A binder for this site on the DUF4911 domain-containing protein from Thermincola has to satisfy two kinds of chemistry at once: strands that expose aromatic and aliphatic side chains, and surrounding loops and helices rich in charged groups. The candidate is a helical minibinder of 94 residues. All structures and outcomes here are computed predictions, and none has been checked at the bench.

Target sequence: MGRRYKGKFCNRIQPDMLGTGEVYYEVRVDTDKINFFTKILEAHERLAFVVQVDPARGTLGMLSTKSQEHELMQVLQSLPLKIEIL

Starting binder: SRSRLSKAEKADLFIRVLERAVAKGDYLSASNLALASRQVIGPRGEEDVRGASAADRRKFRRLMRFVENPDDPDTEMTMEEIIAALRVHKRAVQ

Structure prediction before any mutation:
């Protein structure tokens, strides 16, 4: 049937979980900038969506698509934030 | 321009990635991703599914209890149940 799961939280989406045209990025920002970063992604409406947040380390995992990847990277590069793409 | 994902496209992308993790047997990654379902559904999930059948709304609400109470054994779900509930939401926003 199905596996019932309650175990440890895994920090990462693995590359082999992505199909054609799907992309996953992890970024690190200063921890006090997480809410600002998230609001900016919301303002750029559906370029990517956050599926993982580690607020203690300031890391966010985002899903997007190949068709949006270039615009997503342009937006990240344009932000007045220190962003490390992991 | 059409660079933006609709709600339905966002739900579809999330479900596809989750299904792939399950198919590969990576249940830690699948469980982590499943706990992020709130991010895909957003704050208006209950409104989104208002037009669905009573049975489908129950599946969706069970998913919401699961993600809101990850440590409560009474809220446990199989990956098949989680995916079915996500598909209820996807259909509702198409």
């Amino acid at each position: 049937m199905g596996r019932r799961y309650k175990g440890k939280f895994c920090n990462r989406i693995q590359p082999d979980m992505l199909g054609t045209g799907e992309v996953y990025y992890e970024v690190r920002v200063d921890t006090d900038k997480i809410n600002f970063f998230t609001k900016i992604l919301e303002a750029h409406e559906r370029l990517a969506f956050v599926v993982q947040v580690d607020p203690a380390r300031g890391t966010l995992g985002m899903l997007s698509t190949k068709s949006q990847e270039h615009e997503l990277m342009q937006v990240l590069q344009s932000l007045p934030l220190k962003i490390e793409i992991l | 321009s059409r660079s933006r994902l609709s709600k339905a496209e966002k739900a579809d992308l999330f479900i596809r990635v989750l299904e792939r993790a399950v198919a590969k047997g990576d249940y830690l990654s699948a469980s982590n991703l499943a706990l992020a379902s709130r991010q895909v559904i957003g704050p208006r999930g209950e409104e989104d599914v208002r037009g669905a059948s009573a049975a489908d709304r129950r599946k969706f609400r069970r998913l919401m209890r699961f993600v809101e109470n990850p440590d409560d054994p009474d809220t446990e779900m199989t990956m098949e149940e989680i995916i079915a509930a996500l598909r209820v939401h996807k259909r509702a926003v198409q």

At the start, the binder's first two helices cover target F49, V51 and L63, while binder R16 forms a salt bridge with target E22. Each round mutates the best design so far, the incumbent, and is compared with it. Mutations are always in the binder.

Round 1 tries A36V, enlarging an alanine in helix 2 that rests against target V51. The design ranks lower, and the alanine stays. The mutant has no reliably predicted binding arrangement, so there are no new contacts to inspect, although crowding by the branched valine is plausible.

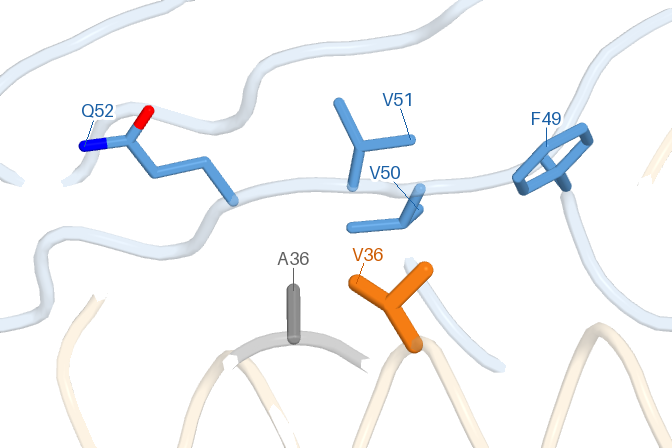
A36V beside target F49, V50, V51 and Q52, with the old side chain gray, the new one orange and target residues blue. Only one of the repeated predictions is pictured each time, with dashes for its possible hydrogen bonds; some don't hold up in repeat predictions, and the text doesn't count them.

Round 2 makes D26M in the loop between helices 1 and 2, where the aspartate only grazes target Q14 and M17. The modelled interaction gets much stronger, and this design becomes the incumbent. The methionine lies against target C10 and M17, and the binder shifts: its G25 gains a backbone hydrogen bond with target K8 and its Y27 meets target G7, while a few packing contacts elsewhere disappear. Replacing a carboxylate, which is costly to take out of water, probably lets the loop settle against these sulfur-containing side chains.

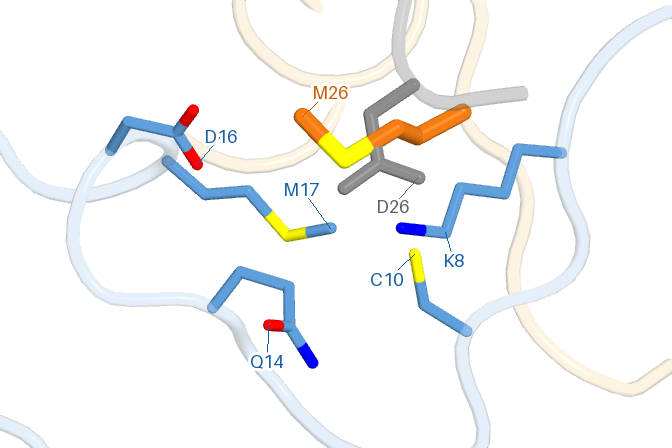
D26M with target K8, C10, Q14, D16 and M17.

Round 3 combines A36V, at the alanine facing target V51, with R62S in helix 4, where the arginine now has no lasting contact. Predicted affinity falls sharply. The valine touches target F49 and V51, but nearby binder Q39 loses its hold on target E42 and F49. Since A36V alone also did poorly, the extra bulk may be displacing helix 2, though R62S could contribute.

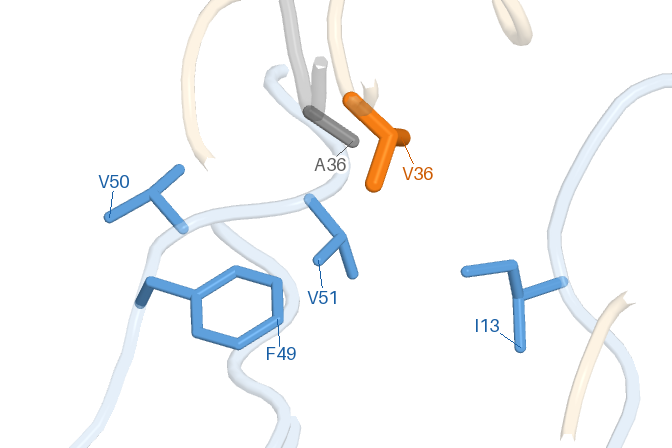
A36V with target I13, F49, V50 and V51.

In round 4, R20E reverses a charge on helix 1. The arginine pairs with target E22, leans on target M17 and L18, and hydrogen-bonds to the M17 backbone. The mutation is predicted to be strongly deleterious. Glutamate keeps only the packing against M17, and it presumably suffers repulsion from the acidic E22 that the arginine used to complement.

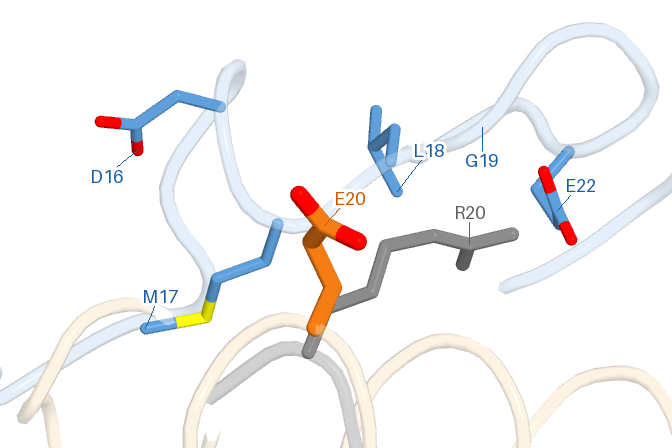
R20E with target D16, M17, L18 and E22.

Round 5 introduces H89Y in helix 5, at a histidine with no persistent target partner. It is predicted to be neutral and is not kept. The tyrosine does not engage the target either, which probably explains why it matters so little.

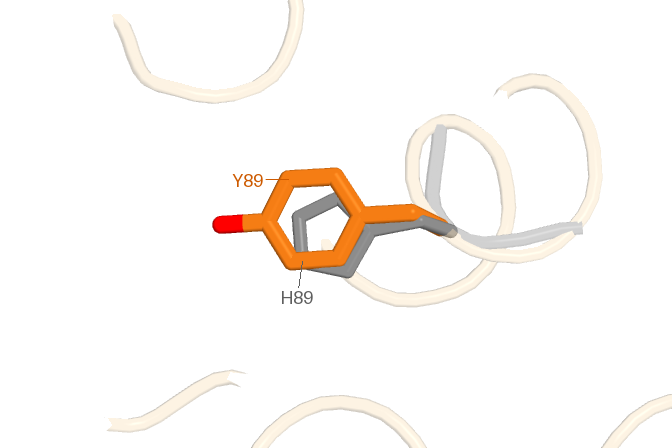
H89Y, with no target residue near enough to be drawn.

Round 6 pairs K10F in helix 1 with N32D in helix 2. The lysine lies against target F49 and R46, bringing two positive charges together, while the asparagine touches target Q52 and hydrogen-bonds to the backbone of target V53. Predicted affinity rises, and both mutations join D26M in the incumbent. The phenylalanine covers target R46, A48 and F49, and the aspartate keeps the asparagine's contacts while adding target V51. Exchanging a repulsive charge for an aromatic ring is an attractive explanation, but neither mutation is tested alone, so the credit cannot be divided.

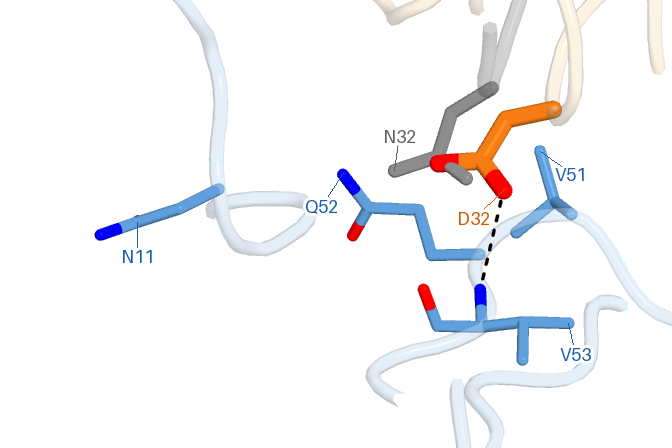
N32D with target N11, V51, Q52 and V53.

Round 7 makes K24I and A36Y. The lysine, at the end of helix 1, forms a salt bridge with target D16 and touches target M17; the alanine now sits against target F49 and V51. The design ranks far lower. Isoleucine retains only M17, while the tyrosine gives up V51, keeps F49 and hydrogen-bonds to the backbone of target V50. The whole binder shifts, which suggests that the ring does not fit the alanine's space, although the lost salt bridge may add to the cost.

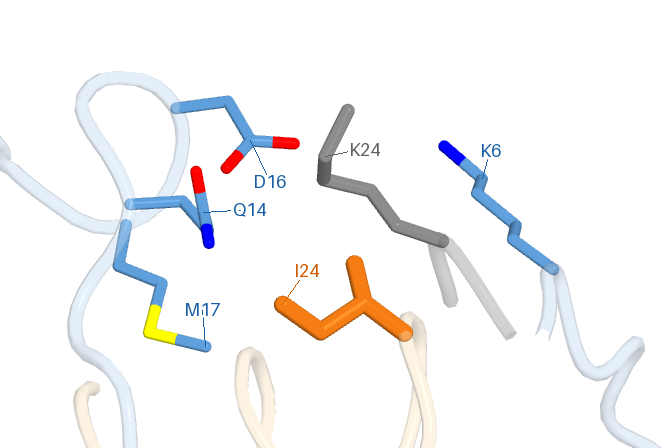
K24I with target K6, Q14, D16 and M17.

Round 8 turns to E76T, at a loop glutamate that rests on target R4. Predicted affinity hardly moves, and the incumbent stands. Threonine hydrogen-bonds to target R3 instead, apparently trading one peripheral contact for another of similar worth.

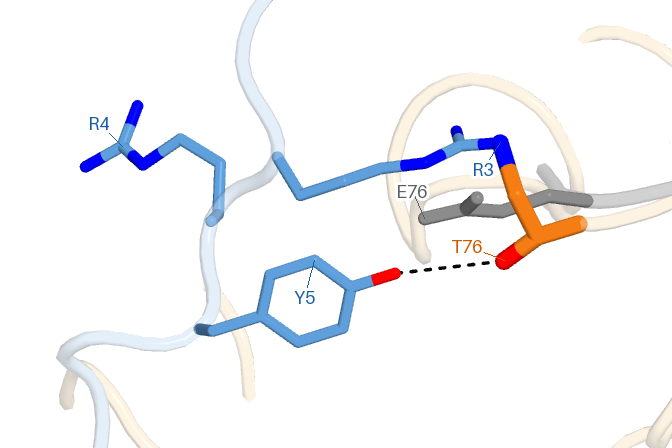
E76T with target R3, R4 and Y5.

Round 9 tries M26Q, at the methionine lying on target C10 and M17, along with F66M, at a helix 4 position outside the interface. The pair is predicted to be harmless but brings no gain and is dropped. Glutamine reaches the same two target residues, and position 66 remains unengaged. The benefit in round 2 may therefore owe more to removing aspartate than to anything special about methionine.

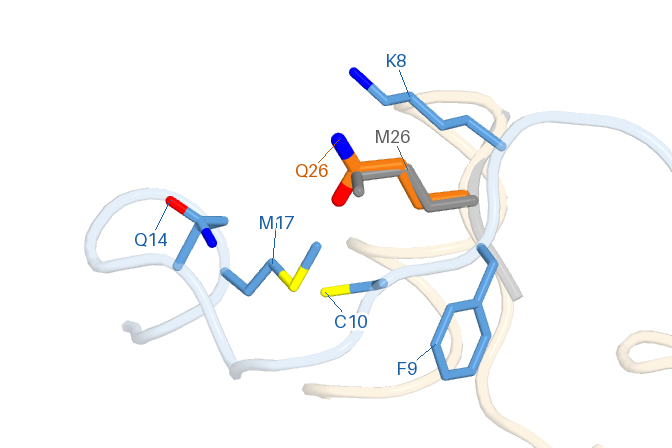
M26Q with target K8, F9, C10, Q14 and M17.

In round 10, L13V shortens a helix 1 leucine that spans target E22, F49, L63 and S64. The design ranks about level with the incumbent, which is retained. Valine reaches only F49, and binder K24 and D32 lose a salt bridge and a hydrogen bond, respectively. The contacts do not explain why these losses cost so little.

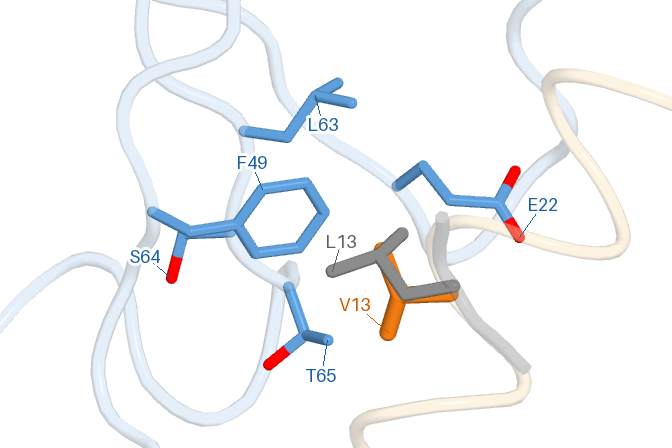
L13V with target E22, F49, L63 and S64.

Round 11 combines R20K with A30L. The arginine engages target E22 and M17, while the alanine, in helix 2, just brushes target Y5. The modelled interaction is essentially unchanged, and neither mutation is adopted. Lysine still touches M17 but lacks both the salt bridge and the backbone hydrogen bond, and leucine settles against Y5. Set beside round 4, this suggests that avoiding negative charge at position 20 matters more than arginine's particular bonds, unless the leucine is masking a loss.

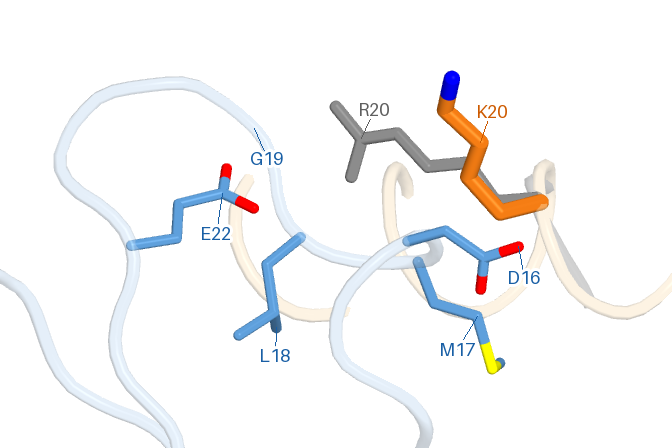
R20K with target D16, M17, L18 and E22.

Round 12 reverses two charges through K24E and E81K. The lysine contacts target D16 and M17, whereas the glutamate in helix 5 now has no regular partner. Together they are predicted to be neutral, so the incumbent stays. Neither new side chain holds on to the target, while binder L33 and M79 pick up target Y5. The salt bridge to D16 seems dispensable, which points further toward A36Y as the trouble in round 7.

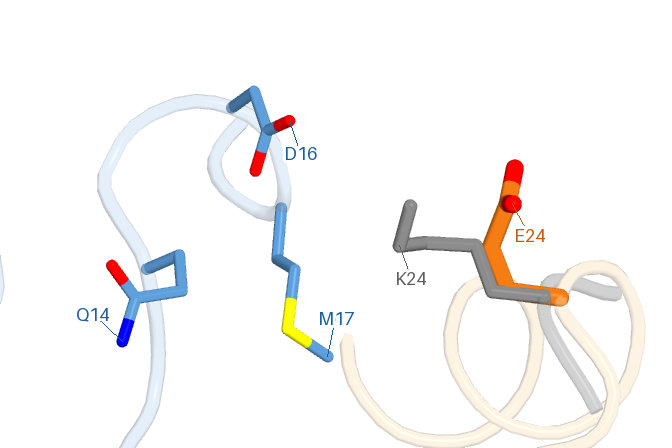
K24E with target Q14, D16 and M17.

Round 13 alters helix 2 with L35A and Q39R. Both original residues touch target V50, and the glutamine also hydrogen-bonds to its backbone and contacts target F49. The modelled interaction gets weaker. Alanine falls short of the target, and arginine keeps F49 but turns toward target E42 and the backbone of target H44. Letting go of V50 is a likely cause, and either mutation or both could be responsible.

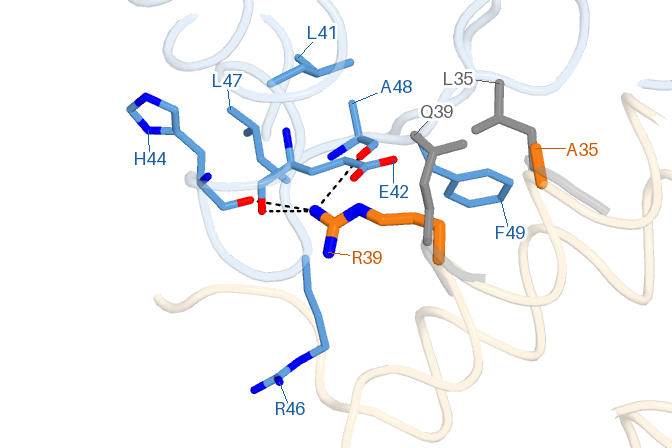
Q39R and L35A with target E42, H44, R46 and F49.

Round 14 makes Y27Q and V40L. The loop tyrosine lies along the target from Y5 to F9, with backbone hydrogen bonds to target K8 and C10, and the helix 2 valine touches target F49. This combination is predicted to be harmful. Leucine preserves the F49 contact, but glutamine loses the tyrosine's partners and bonds through its backbone to target N11. The ring probably helps hold the two loops in register, though its effect is not separated from that of V40L.

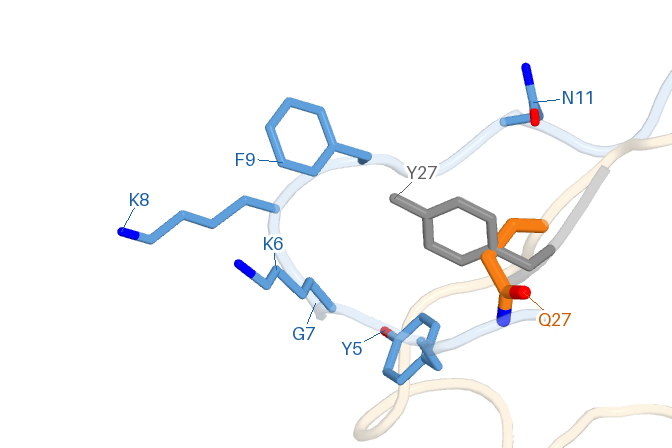
Y27Q with target Y5, K6, G7, K8, F9 and N11.

Round 15 brings L5V and F10Y. The leucine, in the loop before helix 1, rests on target T65 and Q68, and the phenylalanine covers target R46, A48 and F49. Predicted affinity holds steady, and the incumbent remains. Valine loses T65 but keeps the backbone hydrogen bonds to R46 and Q68. Tyrosine preserves the ring's packing and adds hydrogen bonds to the backbone of A48 and F49. These may merely replace bonds to water, or the two mutations may offset each other.

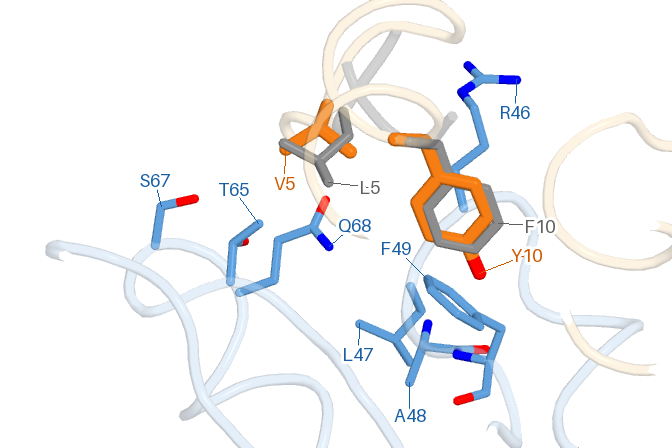
F10Y and L5V with target R46, A48, F49, T65 and Q68.

Round 16 tries M26V, at the position facing target C10 and M17, with T75V, at a loop threonine that has no stable contact. The ranking is much the same, and neither is carried forward. Binder V26 keeps both partners and adds target K8, while V75 stays free. Position 26 again appears to accept uncharged side chains of quite different shapes.

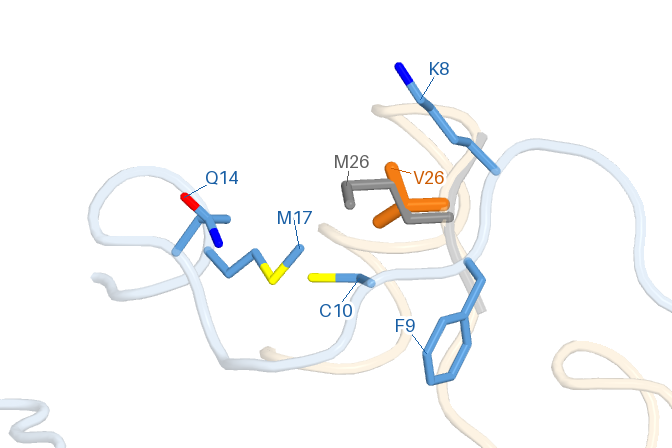
M26V with target K8, F9, C10, Q14 and M17.

Round 17 places two isoleucines through F10I and A36I. The phenylalanine touches target R46, A48 and F49, and the alanine touches target F49 and V51. The modelled interaction gets much weaker. Binder I10 loses A48, and binder I36 loses F49. Crowding at position 36 would fit every other enlargement tried there, but removing the flat ring at position 10 may also hurt.

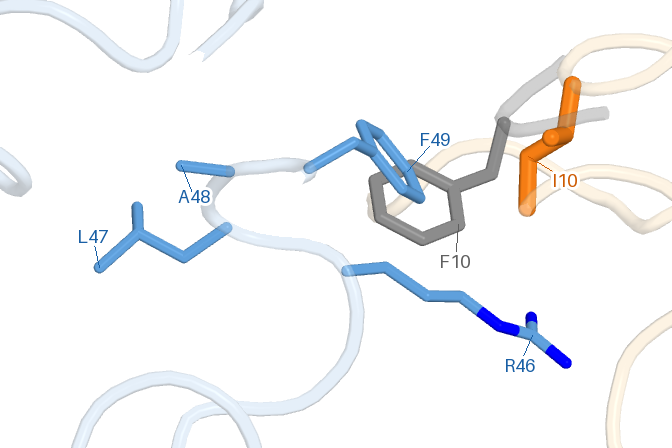
F10I with target R46, L47, A48 and F49.

Round 18 makes F66N, at the helix 4 phenylalanine that has no sustained contact with the target. The mutation is predicted to be neutral and is left out. Asparagine finds no partner either, consistent with a position that contributes little to the interface.

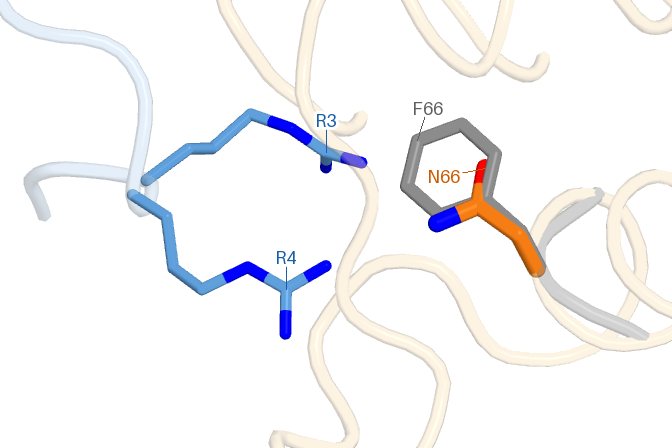
F66N with target R3 and R4.

The best design overall is the incumbent from round 6, which carries K10F, D26M and N32D. It ranks far higher than the starting binder, and its interface is predicted with confidence.

Final binder: SRSRLSKAEFADLFIRVLERAVAKGMYLSASDLALASRQVIGPRGEEDVRGASAADRRKFRRLMRFVENPDDPDTEMTMEEIIAALRVHKRAVQ

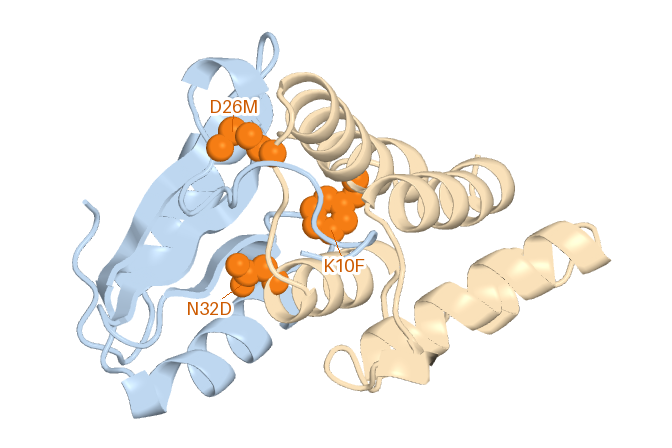
The final complex, with the target pale blue, the binder pale orange and side chains that differ from the start as orange spheres.

The predictions favor a binder that closely covers target F49 and its neighbors, using the nonpolar binder residues F10, L13, F14, V17, A36 and V40. Position 36 is best left as alanine, since every design with something larger there ranks lower. An aromatic ring, phenylalanine or tyrosine, suits position 10 beside target R46, although its predicted benefit is seen only together with D32. Binder L35 and Q39 are worth keeping as a pair against target V50, whereas position 13 tolerates valine.

Around that patch, the models prefer an uncharged residue at binder position 26, against target C10 and M17, and appear to favor tyrosine at 27, where the binder and target loops pair their backbones. Position 20 does best with a positive side chain near target E22. Acidic residues at 20 or 26 and bulk at 36 are the main things to avoid, while the changes tried at peripheral positions 66, 75, 76, 81 and 89 leave predicted affinity about where it is.